A binder for this site on a GFA family protein from Pseudomonadota faces mixed chemistry. Hydrophobic side chains that favor burial lie among acidic residues and loop backbone groups that need water or a polar partner. How can a nanobody cover the former while satisfying the latter?

Target sequence: MKGEPAYKAICHCNDCRRTAGAPMVGWAMVGQGQLKIEGKLKIYHSSPLGRRHFCPECGTGLFYTNAVVFPDMVDVQIATLDNPDEMVPEIQLQVAERLDWMKSLATMPEFDRYVTS

Starting nanobody: QVQLQESGGGLVQPGGSLRLSCAASGSILGLILMGWYRQPPGKQREWVATINWRGTTSYADSVKGRFAISRDNAKNTVYLQMNDLKPEDTAVYYCNALATGMSSWGQGTQVTVSS

In silico complex, binder last:
């Protein structure tokens, strides 16, 4: 991935949560030319205009595109990048659909690996 | 939904400059992205530049270093300063605004770079 992303965001919408099987998804939007894609991907038609691109060998969801809403741009799942900590989200979107318990993450007990035994 | 109106297009010689403006009908402070696309003759609409709600800019490789996007929140206007123009920059330029799940487009302004 080359250059500065147009935005970096967390999405809490139901479609993102269900598709990823996760409580939220991090996205970095870039121009098509800023992204070097290696290998073959499959495309799932998640809505009339939405396209979710995934690896058919491992099932990893990689990209979301919408040729009408943001032509020539690609939403990349931050967690699938080689260095995801370098892509710090700057905004949370669709918090109207956010799972309530997501607000409590910082106050939950934390363990570096697993609960001691 | 915000309405967008482009202006500032025209005919210019290679190496010349133009400044495009995109006036919004309402506040641009709540928009995730605003930006510019262009449609060259006989080609698909392609991304040119964006500016996000924090003021972060991003550019297509073909215009990087020659074009500069900026915004004036008080005037609800986004600008594209185009320098060192080349014949391949000839296109209809469209302003775009992206809110969650939805985009708005202007009517377009013609830029022609010809000797």
């Amino acid at each position: 991935m080359k250059g500065e992303p147009a935005y970096k965001a967390i999405c809490h919408c139901n479609d993102c949560r269900r598709t990823a099987g996760a409580p939220m998804v991090g996205w970095a939007m870039v121009g098509q030319g800023q992204l070097k894609i290696e290998g073959k991907l499959k495309i799932y038609h998640s809505s009339p205009l939405g396209r979710r691109h995934f690896c058919p060998e491992c099932g990893t969801g990689l990209f979301y595109t919408n040729a009408v809403v943001f032509p020539d741009m690609v939403d990349v799942q931050i967690a699938t990048l080689d260095n995801p900590d370098e892509m710090v989200p700057e905004i949370q979107l669709q918090v109207a659909e956010r799972l309530d318990w997501m607000k409590s993450l910082a106050t939950m007990p934390e363990f570096d690996r697993y609960v001691t035994s | 939904q915000v309405q967008l109106q482009e202006s500032g297009g025209g005919l210019v010689q290679p190496g010349g400059s133009l400044r495009l403006s995109c006036a919004a009908s309402g506040s641009i402070l709540g928009l995730i992205l605003m930006g510019w696309y262009r449609q060259p003759p006989g080609k698909q609409r392609e991304w040119v530049a964006t500016i996000n709600w924090r003021g972060t800019t991003s550019y297509a490789d073909s215009v990087k270093g020659r074009f500069a996007i900026s915004r004036d929140n008080a005037k609800n206007t986004v600008y594209l300063q185009m320098n060192d123009l080349k014949p391949e920059d000839t296109a209809v330029y469209y302003c775009n605004a992206l809110a969650t799940g939805m985009s708005s487009w202007g009517q377009g302004t013609q830029v022609t770079v010809s000797s």

Numbering is sequential along each chain, rather than by an antibody scheme. All structures and binding changes here are computed, not measured. Each mutant is compared with the parent, the best design so far.

## Mutant 1: CDR1 and CDR2

What does I32L+S58D do to the starting nanobody?

Prediction: Binding is greatly reduced, and no reliable pose emerges. In the parent, Ile32 packs against target Tyr7 and Leu93, and Ser58 hydrogen-bonds to the backbone of target Glu4. Leucine branches differently and aspartate brings negative charge near a glutamate, so either could be responsible.

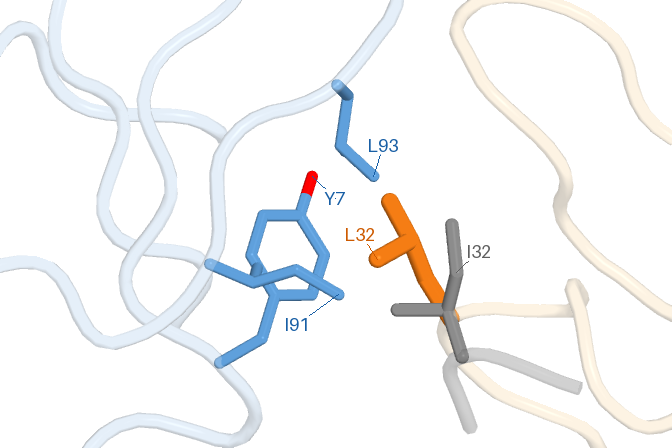
I32L near target Tyr7, Ile91 and Leu93, with the old side chain gray, the new one orange and target residues blue. These views use one predicted model apiece and draw its polar contacts as dashes; the description keeps to bonds found in a majority of the models.

## Mutant 2: CDR1 and CDR3

How does L33S+G101V+S103F fare?

Prediction: Affinity is far lower, with no dependable pose. The parent's Leu33 rests on target Ala6, while Gly101 grazes target Val69 and Ser103 hydrogen-bonds to its backbone. Serine offers less nonpolar surface than leucine, and phenylalanine has no hydroxyl, so both losses may matter.

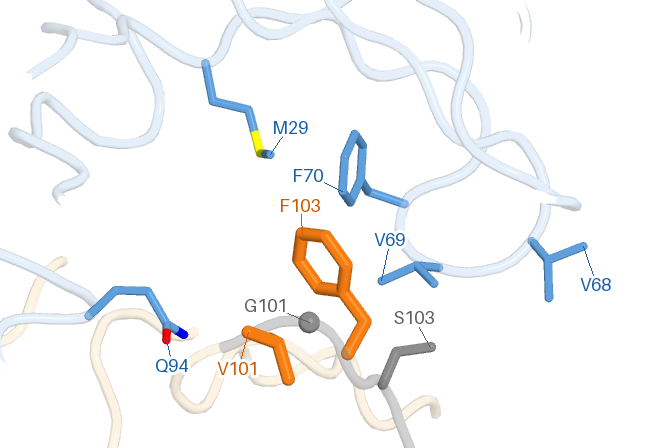
S103F and G101V beside target Val68, Val69 and Phe70.

## Mutant 3: CDR2

What happens with R54L+T56Q?

Prediction: Binding is essentially unchanged, and the parent stays. Leu54 still packs against target Glu90 but lacks arginine's salt bridge. Position 56 trades packing on target Glu4 for a hydrogen bond to Glu90, and binder Trp53 gains contact with target Tyr7. These gains may offset the losses.

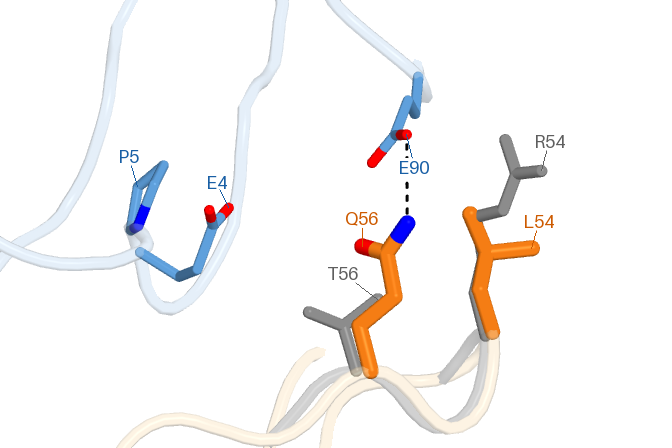
R54L and T56Q with target Glu4, Pro5 and Glu90.

## Mutant 4: CDR1 and CDR2

What about L33R+R54M+T57S?

Prediction: This is a much poorer predicted binder, and its placement is uncertain. The parent's Thr57 only brushes target Glu4, and mutant 3 tolerates losing Arg54's salt bridge. Suspicion therefore falls on Arg33, a long, charged replacement for the leucine against target Ala6.

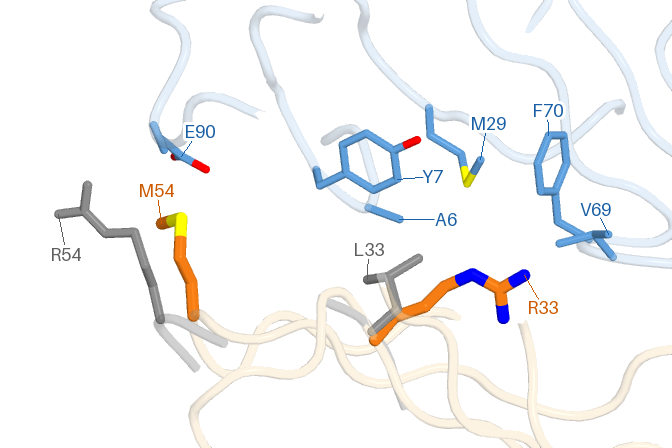
L33R and R54M with target Ala6, Tyr7 and Glu90.

## Mutant 5: CDR2 rings

How does W53F+T56H compare?

Prediction: Affinity falls, and the pose is unresolved. In the parent, Trp53 lies against target Glu90 and Ile91, and Thr56 against target Glu4. A smaller ring at 53 may cover less surface, though the histidine could equally be responsible.

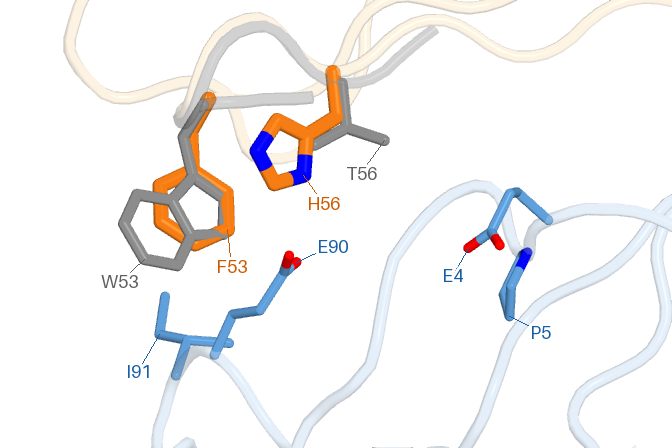
W53F and T56H near target Glu4, Glu90 and Ile91.

## Mutant 6: CDR3 charges

What follows from G101R+M102E?

Prediction: Binding is improved, and this mutant becomes the parent. Gly101 only skims target Val69, whereas Arg101 packs against target Tyr64, despite the like charge of nearby target Arg52. Position 102 remains peripheral.

Binder Asn96 gains a hydrogen bond to target Val69's backbone, and Leu98 meets target Phe70. Binder Tyr37 exchanges its hydrogen bond to target Pro71's backbone for packing on target Met73. The benefit may come from this wider reseating.

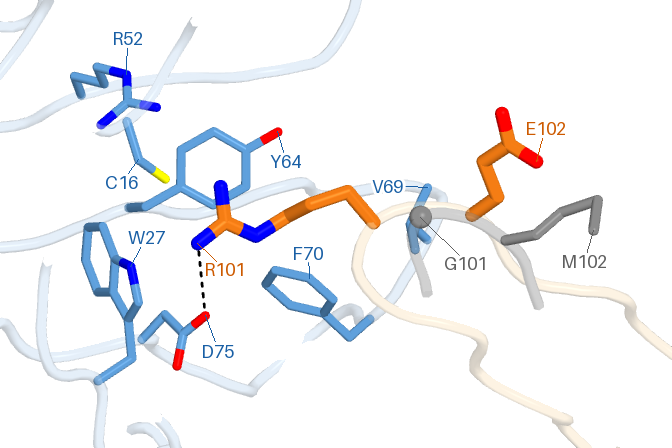
G101R and M102E with target Arg52, Tyr64 and Val69.

## Mutant 7: CDR2 and CDR3

What is the effect of W53F+R101M?

Prediction: The pair is predicted to weaken binding. Phe53 keeps tryptophan's partners, and Met101 packs on target Tyr64 and Phe70 without the charge conflict. However, binder Asn96 loses its hydrogen bond, Tyr37 reverts, and Leu98 leaves target Met29. Those shifts may outweigh the local relief.

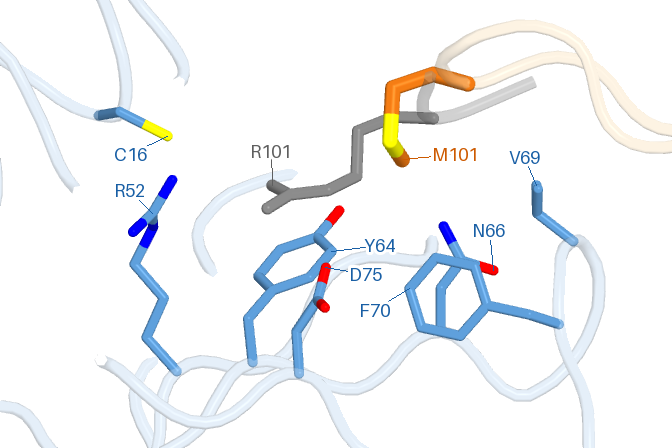
R101M among target Arg52, Tyr64 and Phe70.

## Mutant 8: Neighbors in CDR3

And R101L+E102D?

Prediction: Affinity is lower. Leu101 loses contact with target Tyr64 and, like Asp102, merely grazes target Val69. The contacts that binder Tyr37, Asn96 and Leu98 gain in mutant 6 disappear, suggesting that this pair supports a less favorable seating.

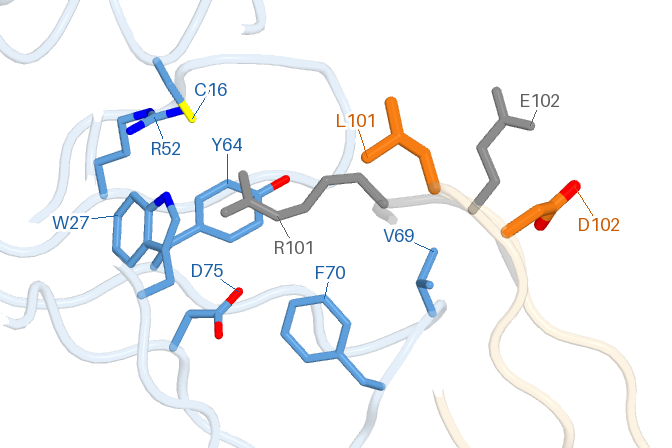
R101L and E102D near target Tyr64, Val69 and Phe70.

## Mutant 9: All three loops

Where does I32Y+T56K+R101W lead?

Prediction: Binding is sharply reduced, without a trustworthy pose. Large rings replace Ile32, which contacts target Tyr7 and Leu93, and Arg101, which contacts target Tyr64. Crowding is plausible, but cannot be separated from the effect of lysine beside target Glu4.

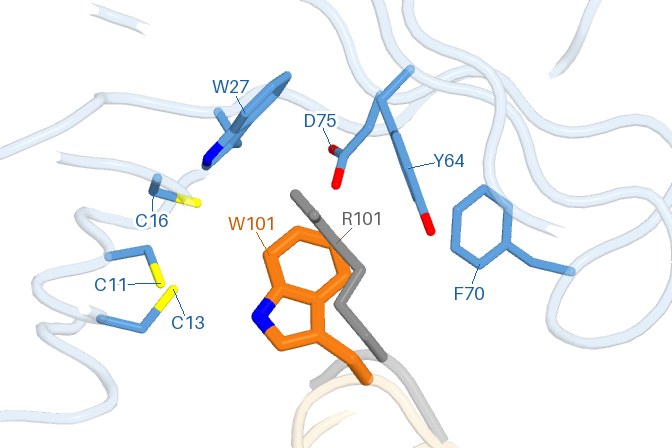
R101W near target Trp27, Tyr64 and Phe70.

## Mutant 10: The ends of CDR3

How does the interface respond to L98I+S103D?

Prediction: Affinity falls steeply, and no convincing pose is found. The parent's Leu98 packs on target Met29 and Phe70, a fit that isoleucine may disturb. Replacing Ser103 with aspartate also removes a hydrogen-bond donor and may bury charge against target Val69.

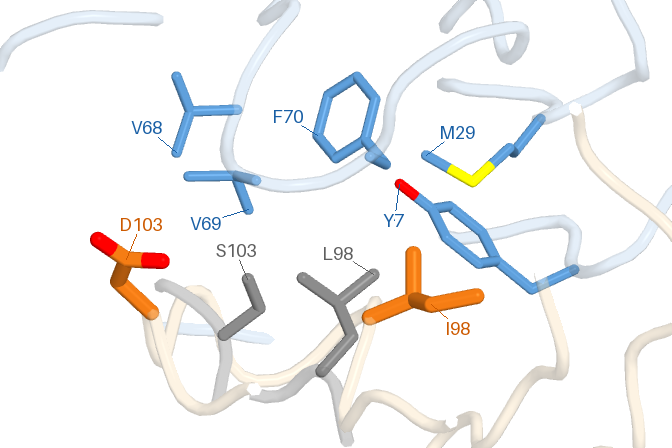
L98I and S103D laid onto the parent's pose, with target Met29, Val69 and Phe70.

## Mutant 11: CDR1

What comes of L31Y+M34L?

Prediction: This is a better predicted binder and becomes the parent. Neither position touches the target consistently, before or after, and binder Thr56 loses its packing on target Glu4. The contacts do not explain the gain, though an effect on loop shape is possible.

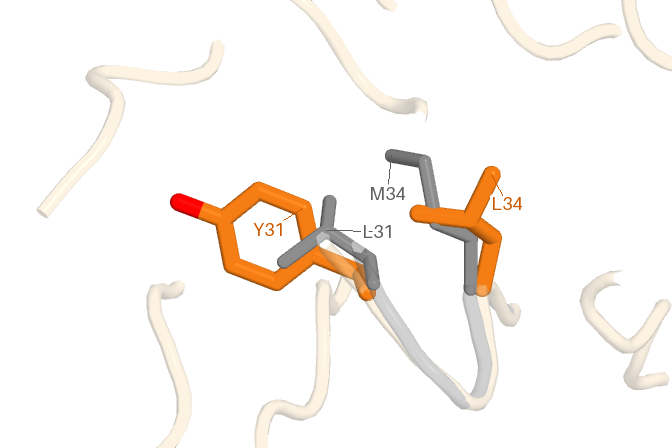
L31Y and M34L, with no target residue close enough to draw.

## Mutant 12: CDR3

What does L98I+T100E change?

Prediction: Binding is reduced. Glu100 keeps threonine's hydrogen bond to target Gln94 and adds packing there and on target Leu93. Ile98, however, gives up leucine's packing on target Met29 and Phe70. Branching closer to the backbone probably suits this hydrophobic patch less well.

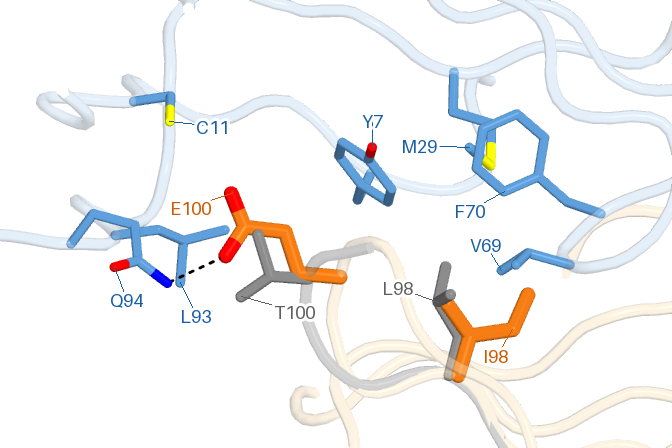
T100E and L98I with target Met29, Phe70, Leu93 and Gln94.

## Mutant 13: Positions 33 and 50

How does L33F+T50M perform?

Prediction: The pair is predicted to weaken binding greatly, leaving the pose in doubt. The parent's Leu33 fits against target Ala6 and Tyr7, and Thr50 lightly touches Ala6. Enlarging both may overfill that space.

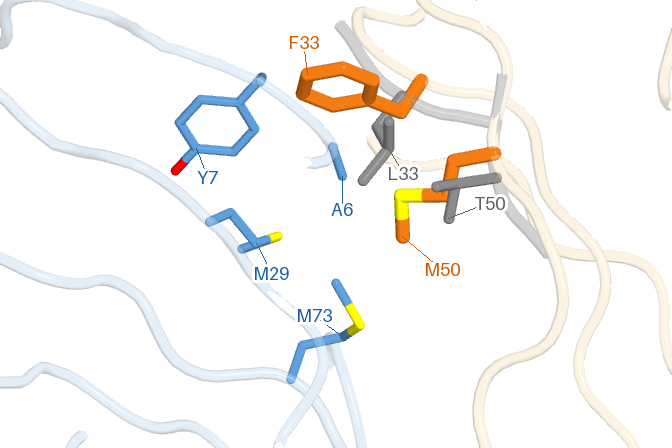
L33F and T50M around target Ala6, Tyr7 and Met73.

## Mutant 14: CDR2

What results from N52M+W53F+R54H?

Prediction: Affinity is lower. Met52 packs on target Tyr7 but cannot make asparagine's hydrogen bond to target Ala6's backbone. Phe53 keeps target Ile91 but loses Glu90, and His54 lacks the salt bridge to that glutamate. New nonpolar contact apparently fails to repay these losses.

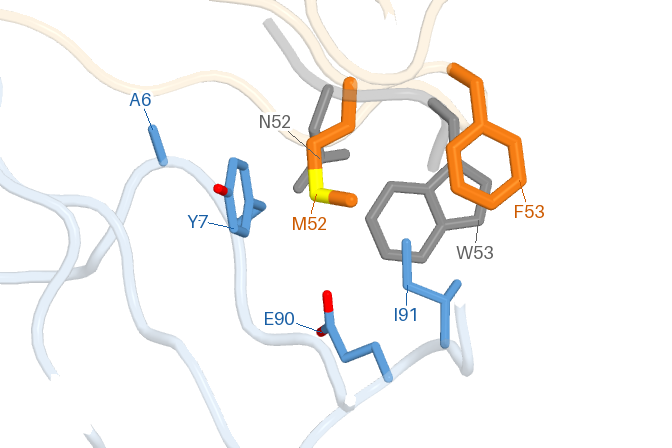
N52M and W53F with target Ala6, Tyr7, Glu90 and Ile91.

## Mutant 15: CDR2 and CDR3

What is the outcome of S58T+A99R+T100G?

Prediction: Affinity rises, making this mutant the parent. Thr58 packs on target Glu4, replacing serine's hydrogen bonds to the backbone of Glu4 and Pro5. Position 99 still has no steady partner, and Gly100 loses the hydrogen bond to target Gln94. Packing on target Leu93, Gln34 and Met29 also goes, so the contacts leave this gain unexplained.

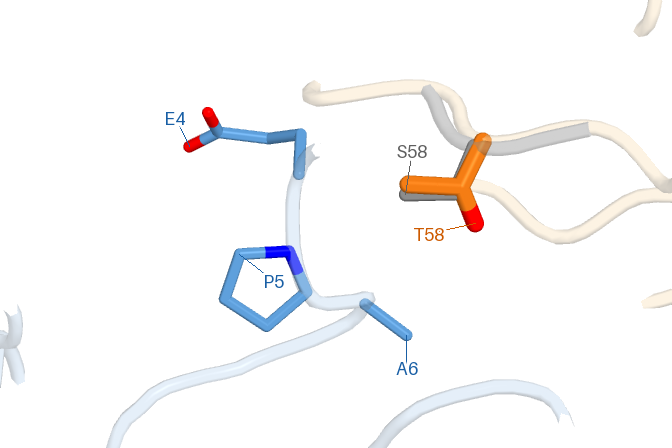
S58T beside target Glu4, Pro5 and Ala6.

## Mutant 16: Two arginines

What does R54V+R101K do?

Prediction: Binding is reduced. Val54 loses both the salt bridge and the packing with target Glu90. Lys101 forms a salt bridge with target Asp15, but leaves target Tyr64 and remains near target Arg52. Binder Arg45 also leaves target Pro71. The new ion pair seems insufficient compensation.

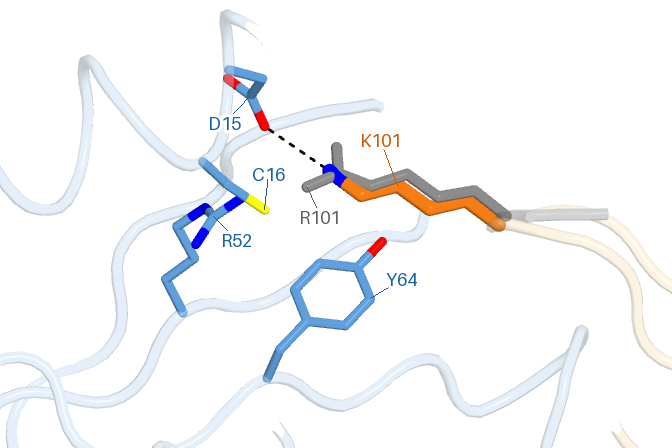
R101K with target Asp15, Arg52 and Tyr64.

## Mutant 17: Positions 50 and 98

How does T50P+L98A fare?

Prediction: This is a far poorer predicted binder. Position 50 shifts from target Met73 to Ala6, and Ala98 loses leucine's packing on target Phe70. Binder Arg45, Arg54 and Thr58 lose packing too. Proline may distort its strand while alanine leaves a gap.

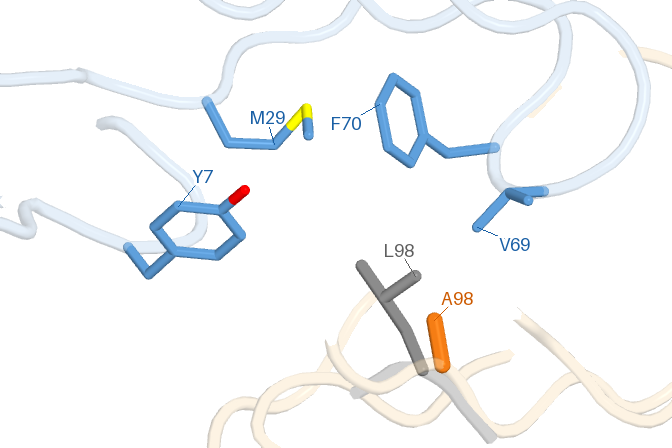
L98A near target Met29, Val69 and Phe70.

## What the predictions favor

The best design is mutant 15, carrying L31Y+M34L+S58T+A99R+T100G+G101R+M102E. Its predicted affinity is far higher than the starting nanobody's, although the modelled interface is only moderately certain.

Final sequence: QVQLQESGGGLVQPGGSLRLSCAASGSILGYILLGWYRQPPGKQREWVATINWRGTTTYADSVKGRFAISRDNAKNTVYLQMNDLKPEDTAVYYCNALRGRESSWGQGTQVTVSS

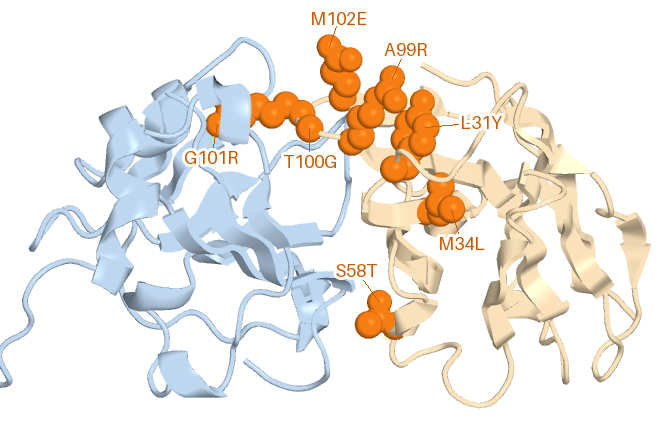
The final complex, with the target pale blue, the binder pale orange and substituted side chains as orange spheres.

Because substitutions come in groups, preferences at single positions are inferences. The predictions favor medium aliphatic side chains at binder Ile32 and Leu33, against target Ala6 and Tyr7, and at Leu98, against target Phe70. Broad rings suit binder Trp53, on target Glu90 and Ile91, and the framework's Tyr37, Trp47 and Trp105, which cover target Pro71 to Met73.

Small polar side chains suit the target's exposed backbone: binder Asn52 at Ala6, and Asn96 and Ser103 at Val69. Arginine is favored at binder position 101, against target Tyr64. Binder Arg54 pairs with target Glu90, though Leu54 with Gln56 serves about as well.

The changes to avoid are those that accompany lower predicted binding: added bulk at binder positions 32 and 33, serine at 33, shortening or rebranching Leu98, shrinking Trp53, and giving up the hydrogen-bond donors at 52 and 103.